The target is a low molecular weight phosphatase family protein from Mycobacteriaceae: MPDAATVTGCLRPRTLCAIGGQRVRAGRPDRVRLAGVAGRAAVVRYCLRGSAPPPVTLDDALRKVVDVHLLFVCTGNVCRSPTAERLVRAYAARLGIPDVEASSAGTQALTAQPISPGAAPVLRRLGGDPSGFAARQLTAKVAMSADLVLTMTEEHRDAVLRLAPRQLGKTFLLSEAAKLATDHGVCQVADLASVRFMLTAQDRPDIRDPFGREADVYAAVGEQIAQLLPPILELCRRTGC

The starting design was a 73-residue helical minibinder: SNAETLAPIRNMLQNPRYKSYLASMSKEDAIEQVEKQIDKLEDVIDTTSSKREAREAEELIDQLDEILEELEQ

Predicted starting complex, target first:
């Protein structure tokens, strides 16, 4: 495990990193160097310690490794989870968070179908783009590929864990992750699991299924999802520091 | 690939929510969505060298045609 930079004051780290070294000392590739936010923090730490100047170009290649991939899960993958996916894309672009990727899947997906007509207008009104979407089935491989799996309900979480039990540490209800990101001082996505115990069931409500319901239910559900995303995106931004 | 076309449509048609999903849109939009799936399956028939894939595409088209007939009433 690389020397964690989560502890040090990273005020103005970019200015210092422009000078700092990525010298061989830090070149132990535990994992690609990971890959992580720790890699960026490690670079800052080495700069402050007076390491040799870094190679200039390799940091661009490593940025892909630090991307945070969010997977949203609901039942049909035509209402709730596509809304979350497409809102993340819109909000991350607007907030200047380029290292966040979003996708979605369904536990019983209406595969290949576009976002439902009940959800699409709500998504547009909230600033997302429903075009080009095609529903897909949740699989163990899909769940394993994400850094954070965000489910609309407890039943969806249970379904993810039945398919991919090893993903428990990165699988949360959307409301749960938002609450932890807001209230519990979490600095990195990887730390969410360590503070999960602080929430009760009342802190992590299900997001109800609007399928087959009236337009005001679709609107309320879409607004609820939209309100839960900013704390999670801010956590993703902090993870990239 | 033809397998990446067939499996999603097969799974969609087995989903108990599919007809309710179509009913949630206008009749014209529902017909258009079903016709898009038929077009993909016809492309499989036109391009596949597998008798099994062609038969499955034909069976799926038959099911989609029944849905179209219900929508057009």

The site lay in the target's loops, mainly the stretch from Q108 to P117, along with V78, D209 and F211. The binder's N15, R17, Y18 and Y21 gathered around the target's hydrophobic L110, while its first helix met the target's T111. Every structure here, and every gain, loss or tie, was computed rather than measured.

Step 1 paired N15→D with R17→K. The binder's loop residue N15 had hydrogen-bonded to the backbone of target Q108 and A109 and touched L110. R17, in helix 2, had lain against target L110 and F211 and formed a salt bridge with D209. The pair came out far behind in the prediction and was dropped. The binder could no longer be placed reliably, perhaps because aspartate cannot donate asparagine's hydrogen bonds, or because lysine lacks arginine's broad, flat tip.

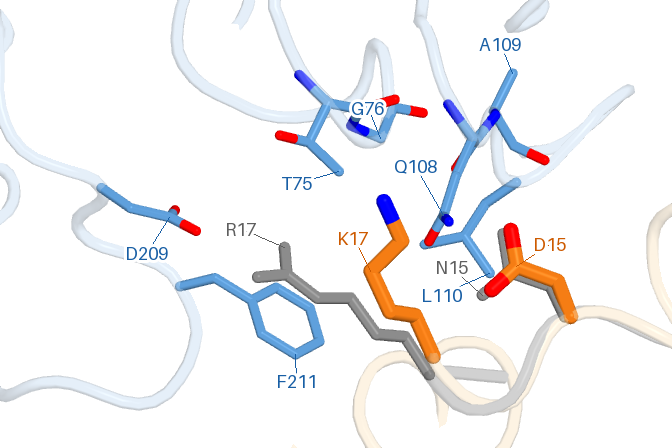
N15→D and R17→K laid onto the earlier pose near target Q108, A109, L110, D209 and F211, with old side chains gray, new ones orange and target residues blue. These views use one predicted model apiece and draw its polar contacts as dashes; only those that persist from model to model count as bonds in the text.

Step 2 made P8→E in helix 1, where the proline had a backbone hydrogen bond to target T111. This was predicted to strengthen binding and was carried forward. Glutamate kept the bond and also rested against T111. Removing a proline may have helped the helix as well.

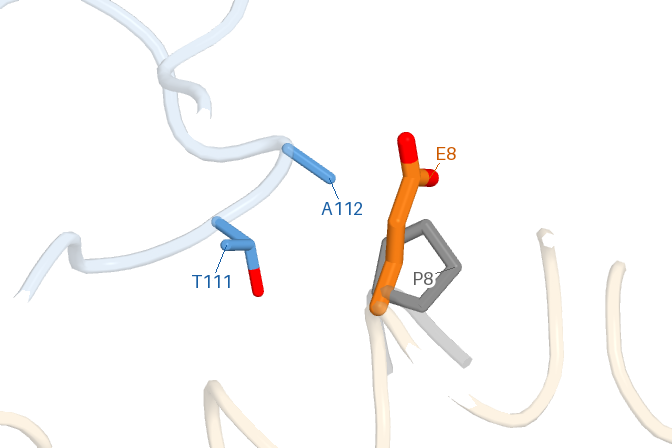
P8→E beside target T111 and A112.

Step 3 combined E8→Q, at that same T111 contact, with Q37→G in helix 3, where the glutamine had only grazed target A112 and Q113. Predicted binding was about unchanged, and neither was kept. Q8 reproduced glutamate's contacts, while G37 had no lasting ones, suggesting that position 8 did not need a negative charge.

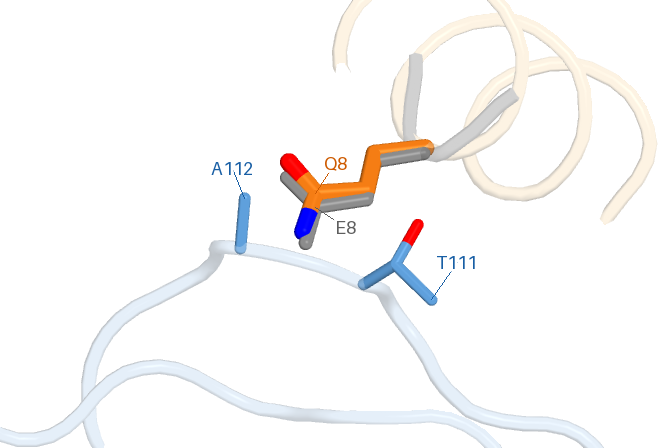
E8→Q beside target T111 and A112.

Step 4 tried Y18→I in helix 2, where the tyrosine leaned on target L110. The variant came out level in the prediction, so tyrosine stayed. Isoleucine also reached L110, and apparently a nonpolar side chain could do this job without a ring.

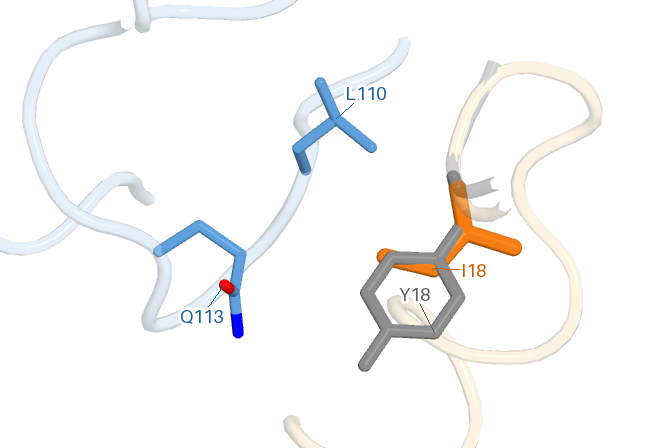
Y18→I with target L110 and Q113.

Step 5 brought Y21→H and L60→M. Y21, in helix 2, had touched target V78, L110, Q113, S116 and F211 and hydrogen-bonded to the backbone of P114. L60, in helix 4, had no regular partner on the target. The pair was expected to help, and both entered the best design so far. Histidine preserved all of tyrosine's contacts, M60 stayed off the interface, and the binder's M25 gained contact with target P114. The smaller ring may have fitted better, though neither mutation was tested alone.

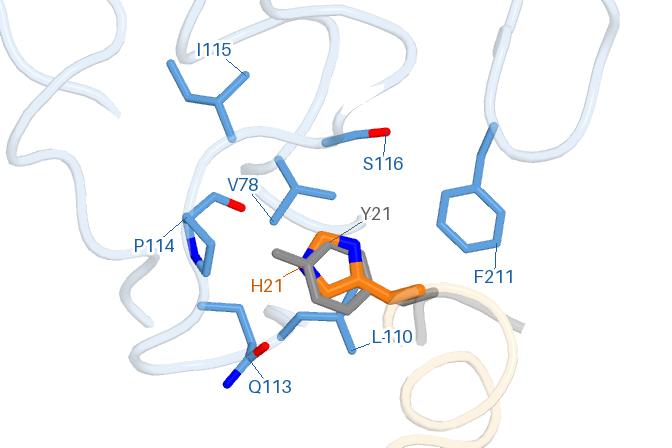
Y21→H among target V78, L110, Q113, P114, S116 and F211.

Step 6 made M25→L and K40→L. The loop residue M25 had covered target P114 and P117, while K40, in helix 3, had brushed target A112. This was predicted to weaken binding greatly and was discarded. L25 still met both prolines, and L40 made no consistent contact. Elsewhere, binder N15 lost its bond to target A109, R17 lost target L110, and M12 moved from target Q113 to L110 and T111. Either mutation might have shifted how the binder sat.

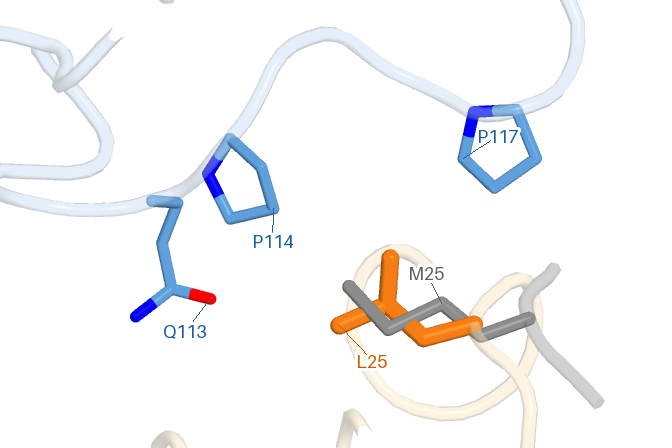
M25→L near target Q113, P114 and P117.

Step 7 joined N11→P in helix 1 to Q37→S. N11 had skimmed target T111, and Q37 had skimmed target A112 and Q113. The variant fell far behind in the prediction. P11 lightly touched target A109 and T111, and S37 had no stable contact, which explains little. A proline may have distorted the helix.

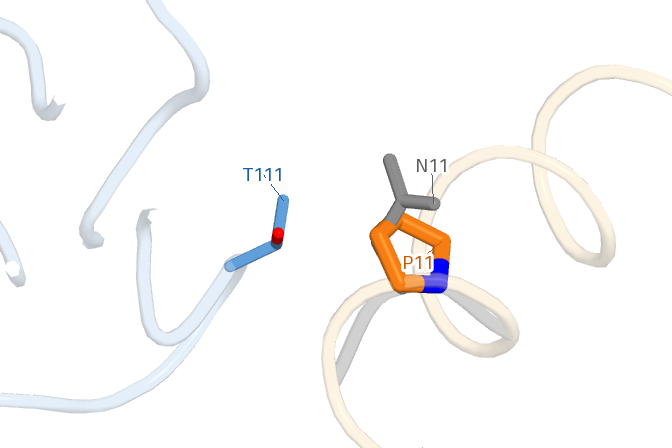
N11→P next to target T111.

Step 8 tried E8→R and N15→S, changing residues that hydrogen-bonded to target T111 and to the Q108 and A109 backbone, respectively. These were expected to hurt badly. No dependable binding arrangement emerged. Serine may have been too short to replace asparagine's bonds, although the arginine could also have contributed.

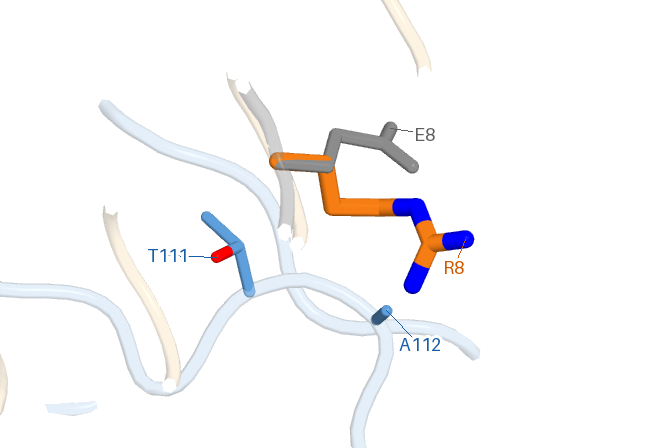
E8→R laid onto the earlier pose, by target T111 and A112.

Step 9 combined E8→L with M25→L, at the contacts with target T111 and with target P114 and P117. Predicted binding weakened sharply. The binder adopted a different pose, with L8 against target H184 and V195 and L25 lacking a steady partner. An exposed leucine may have favored another patch of surface.

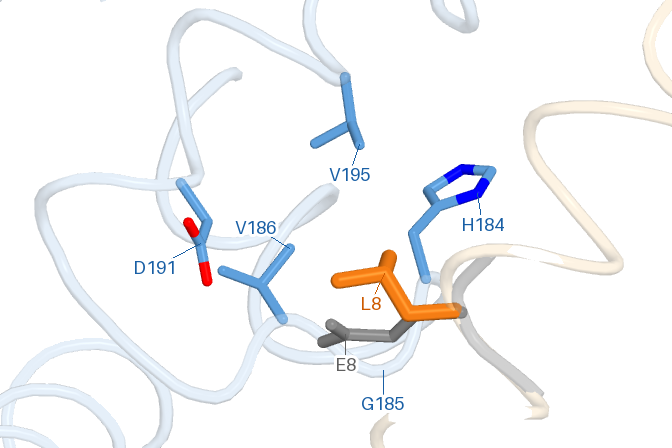
E8→L near target H184 and V195, with the old binder laid onto the new pose.

Step 10 made M12→L and A54→E. M12, in helix 1, had a backbone hydrogen bond to target T111 and touched Q113, while A54, in helix 4, sat outside the interface. The pair came out ahead in the prediction, and both were kept. L12 lost the hydrogen bond but lay against target L110 as well as Q113, and E54 remained uninvolved. Better hydrophobic cover for L110 is a plausible reason, though a contribution from E54 cannot be excluded.

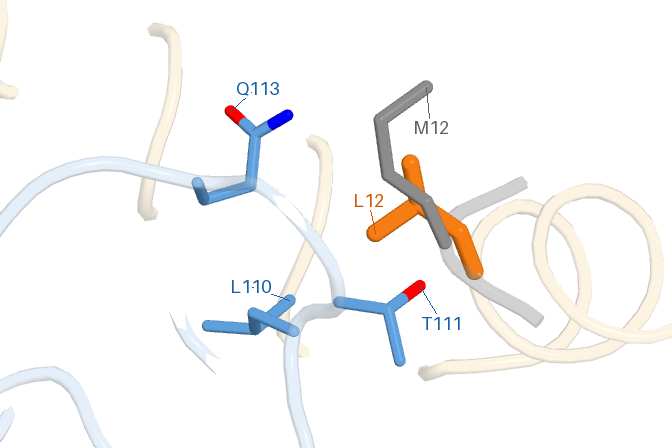
M12→L with target L110, T111 and Q113.

Step 11 changed that leucine, nestled against target L110 and Q113, through L12→A. This was expected to hurt a great deal. Alanine managed only a glancing contact with target T111, so its methyl group was probably too small to fill the space.

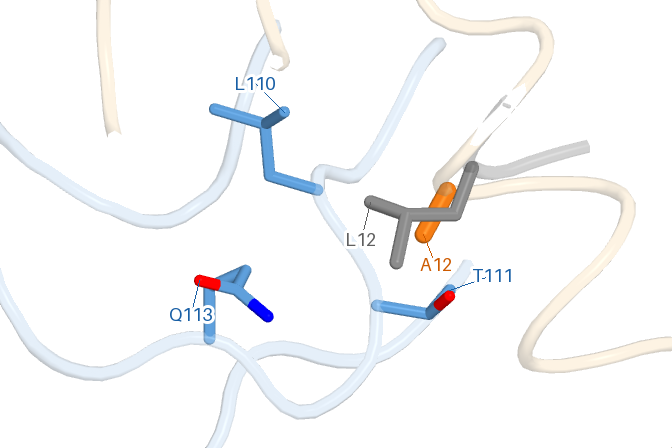
L12→A with target L110, T111 and Q113.

Step 12 paired E8→D with N15→K. E8 had supplied its backbone bond to target T111, and N15 its bonds to target Q108 and A109. The result was predicted to weaken binding. D8 touched T111, and K15 touched target Q108 and L110, but those hydrogen bonds were gone, which likely mattered. The binder's Y18 also lost contact with L110.

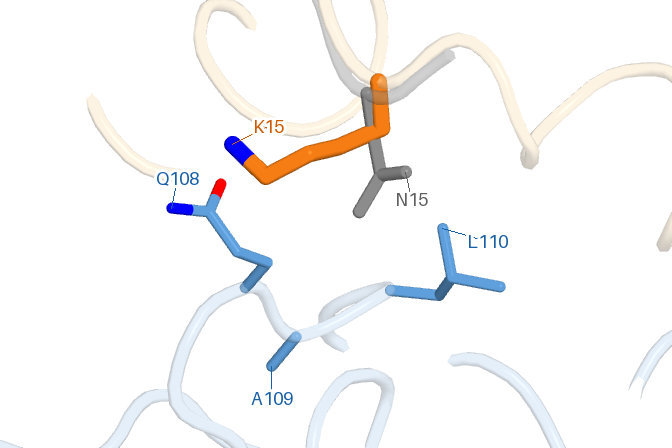
N15→K beside target Q108, A109 and L110.

Step 13 tested S20→E in helix 2, where the serine rested on target F211. The prediction hardly moved, and serine was retained. Glutamate met the same ring, suggesting room here for a longer, charged side chain.

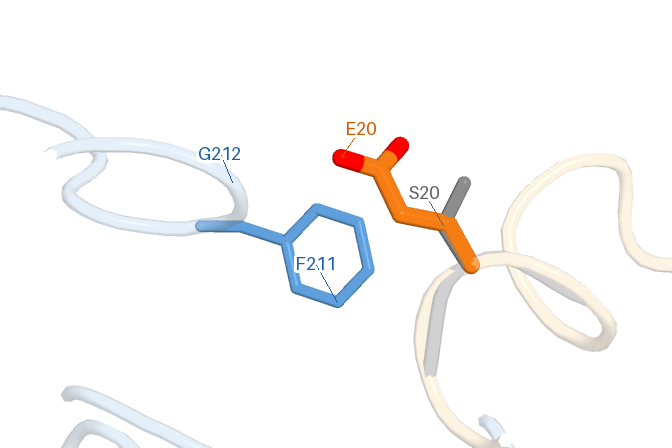
S20→E near target F211 and G212.

Step 14 made Y18→K, replacing a ring that now contacted target L110 and Q113. It came out far behind in the prediction, with no convincing placement of the binder. Since isoleucine had been tolerated earlier, the likely problem was putting a charge where L110 needed a nonpolar neighbor.

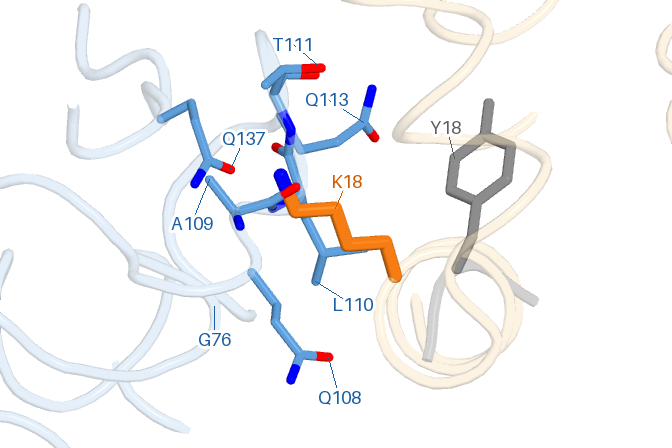
Y18→K laid onto the earlier pose, near target Q108, L110, T111 and Q113.

Step 15 combined L12→V with S24→M. L12 had met target L110 and Q113, and S24, in helix 2, had met target P117. The pair was expected to hurt. V12 touched target L110 and T111 but missed Q113, while M24 kept P117 and added target Y218. Valine's shorter reach and poorer fit in helices may explain the loss, but methionine could share the blame.

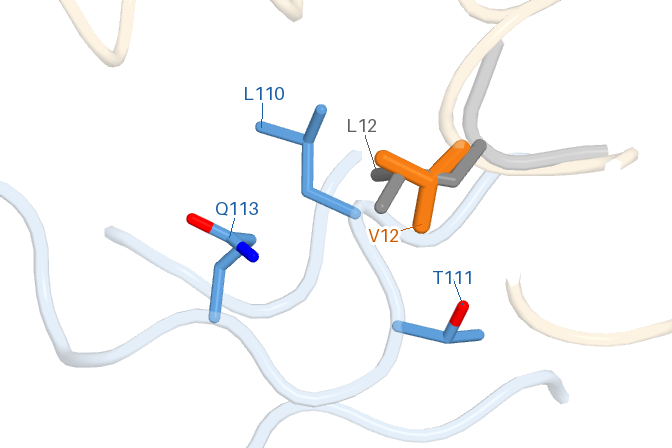
L12→V with target L110, T111 and Q113.

Step 16 brought E8→D and L12→Q, at the backbone bond to target T111 and the contact with target L110 and Q113. This was predicted to weaken binding severely. D8 kept the bond and touched T111, while Q12 hydrogen-bonded to Q113 but left L110. A new polar bond apparently could not replace the hydrophobic contact, although aspartate's effect was not separated.

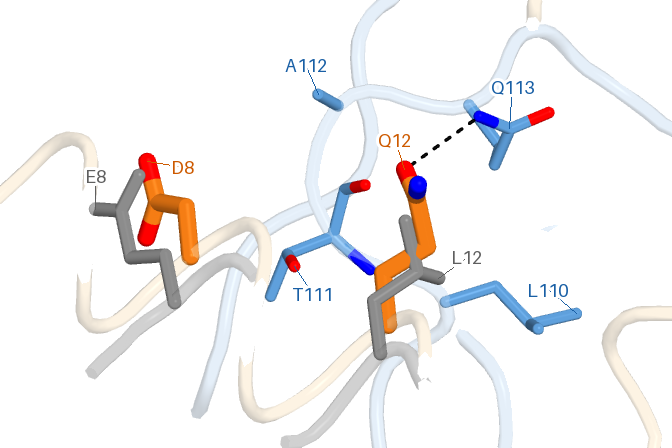
L12→Q and E8→D along target L110, T111, A112 and Q113.

The best design overall came from step 10 and carried P8→E, M12→L, Y21→H, A54→E and L60→M. It finished far ahead of the start in the prediction, with a confidently modelled interface: SNAETLAEIRNLLQNPRYKSHLASMSKEDAIEQVEKQIDKLEDVIDTTSSKREEREAEEMIDQLDEILEELEQ

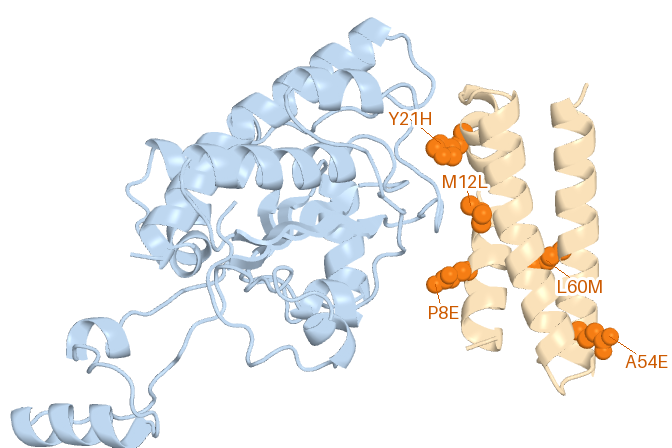
The final complex, with the target pale blue, the binder pale orange and the side chains that differ from the start as orange spheres.

The predictions favor a binder that surrounds the target's L110 with nonpolar surface and hydrogen-bonds to the nearby backbone. On the binder, that means leucine at 12, tyrosine or isoleucine at 18, asparagine at 15 for target Q108 and A109, and a hydrogen-bonding ring such as histidine at 21 for target P114. The favored designs also kept R17 against target D209 and F211, and M25 by target P117. Binder position 8 suited glutamate or glutamine, and position 20 accepted serine or glutamate.

The clearest things to avoid in the binder are alanine at 12 and lysine at 18, each very costly by itself in the predictions. Replacing N15, or introducing proline at 11, valine or glutamine at 12, or leucine at 25, also looked unfavorable, though each was seen only alongside another mutation.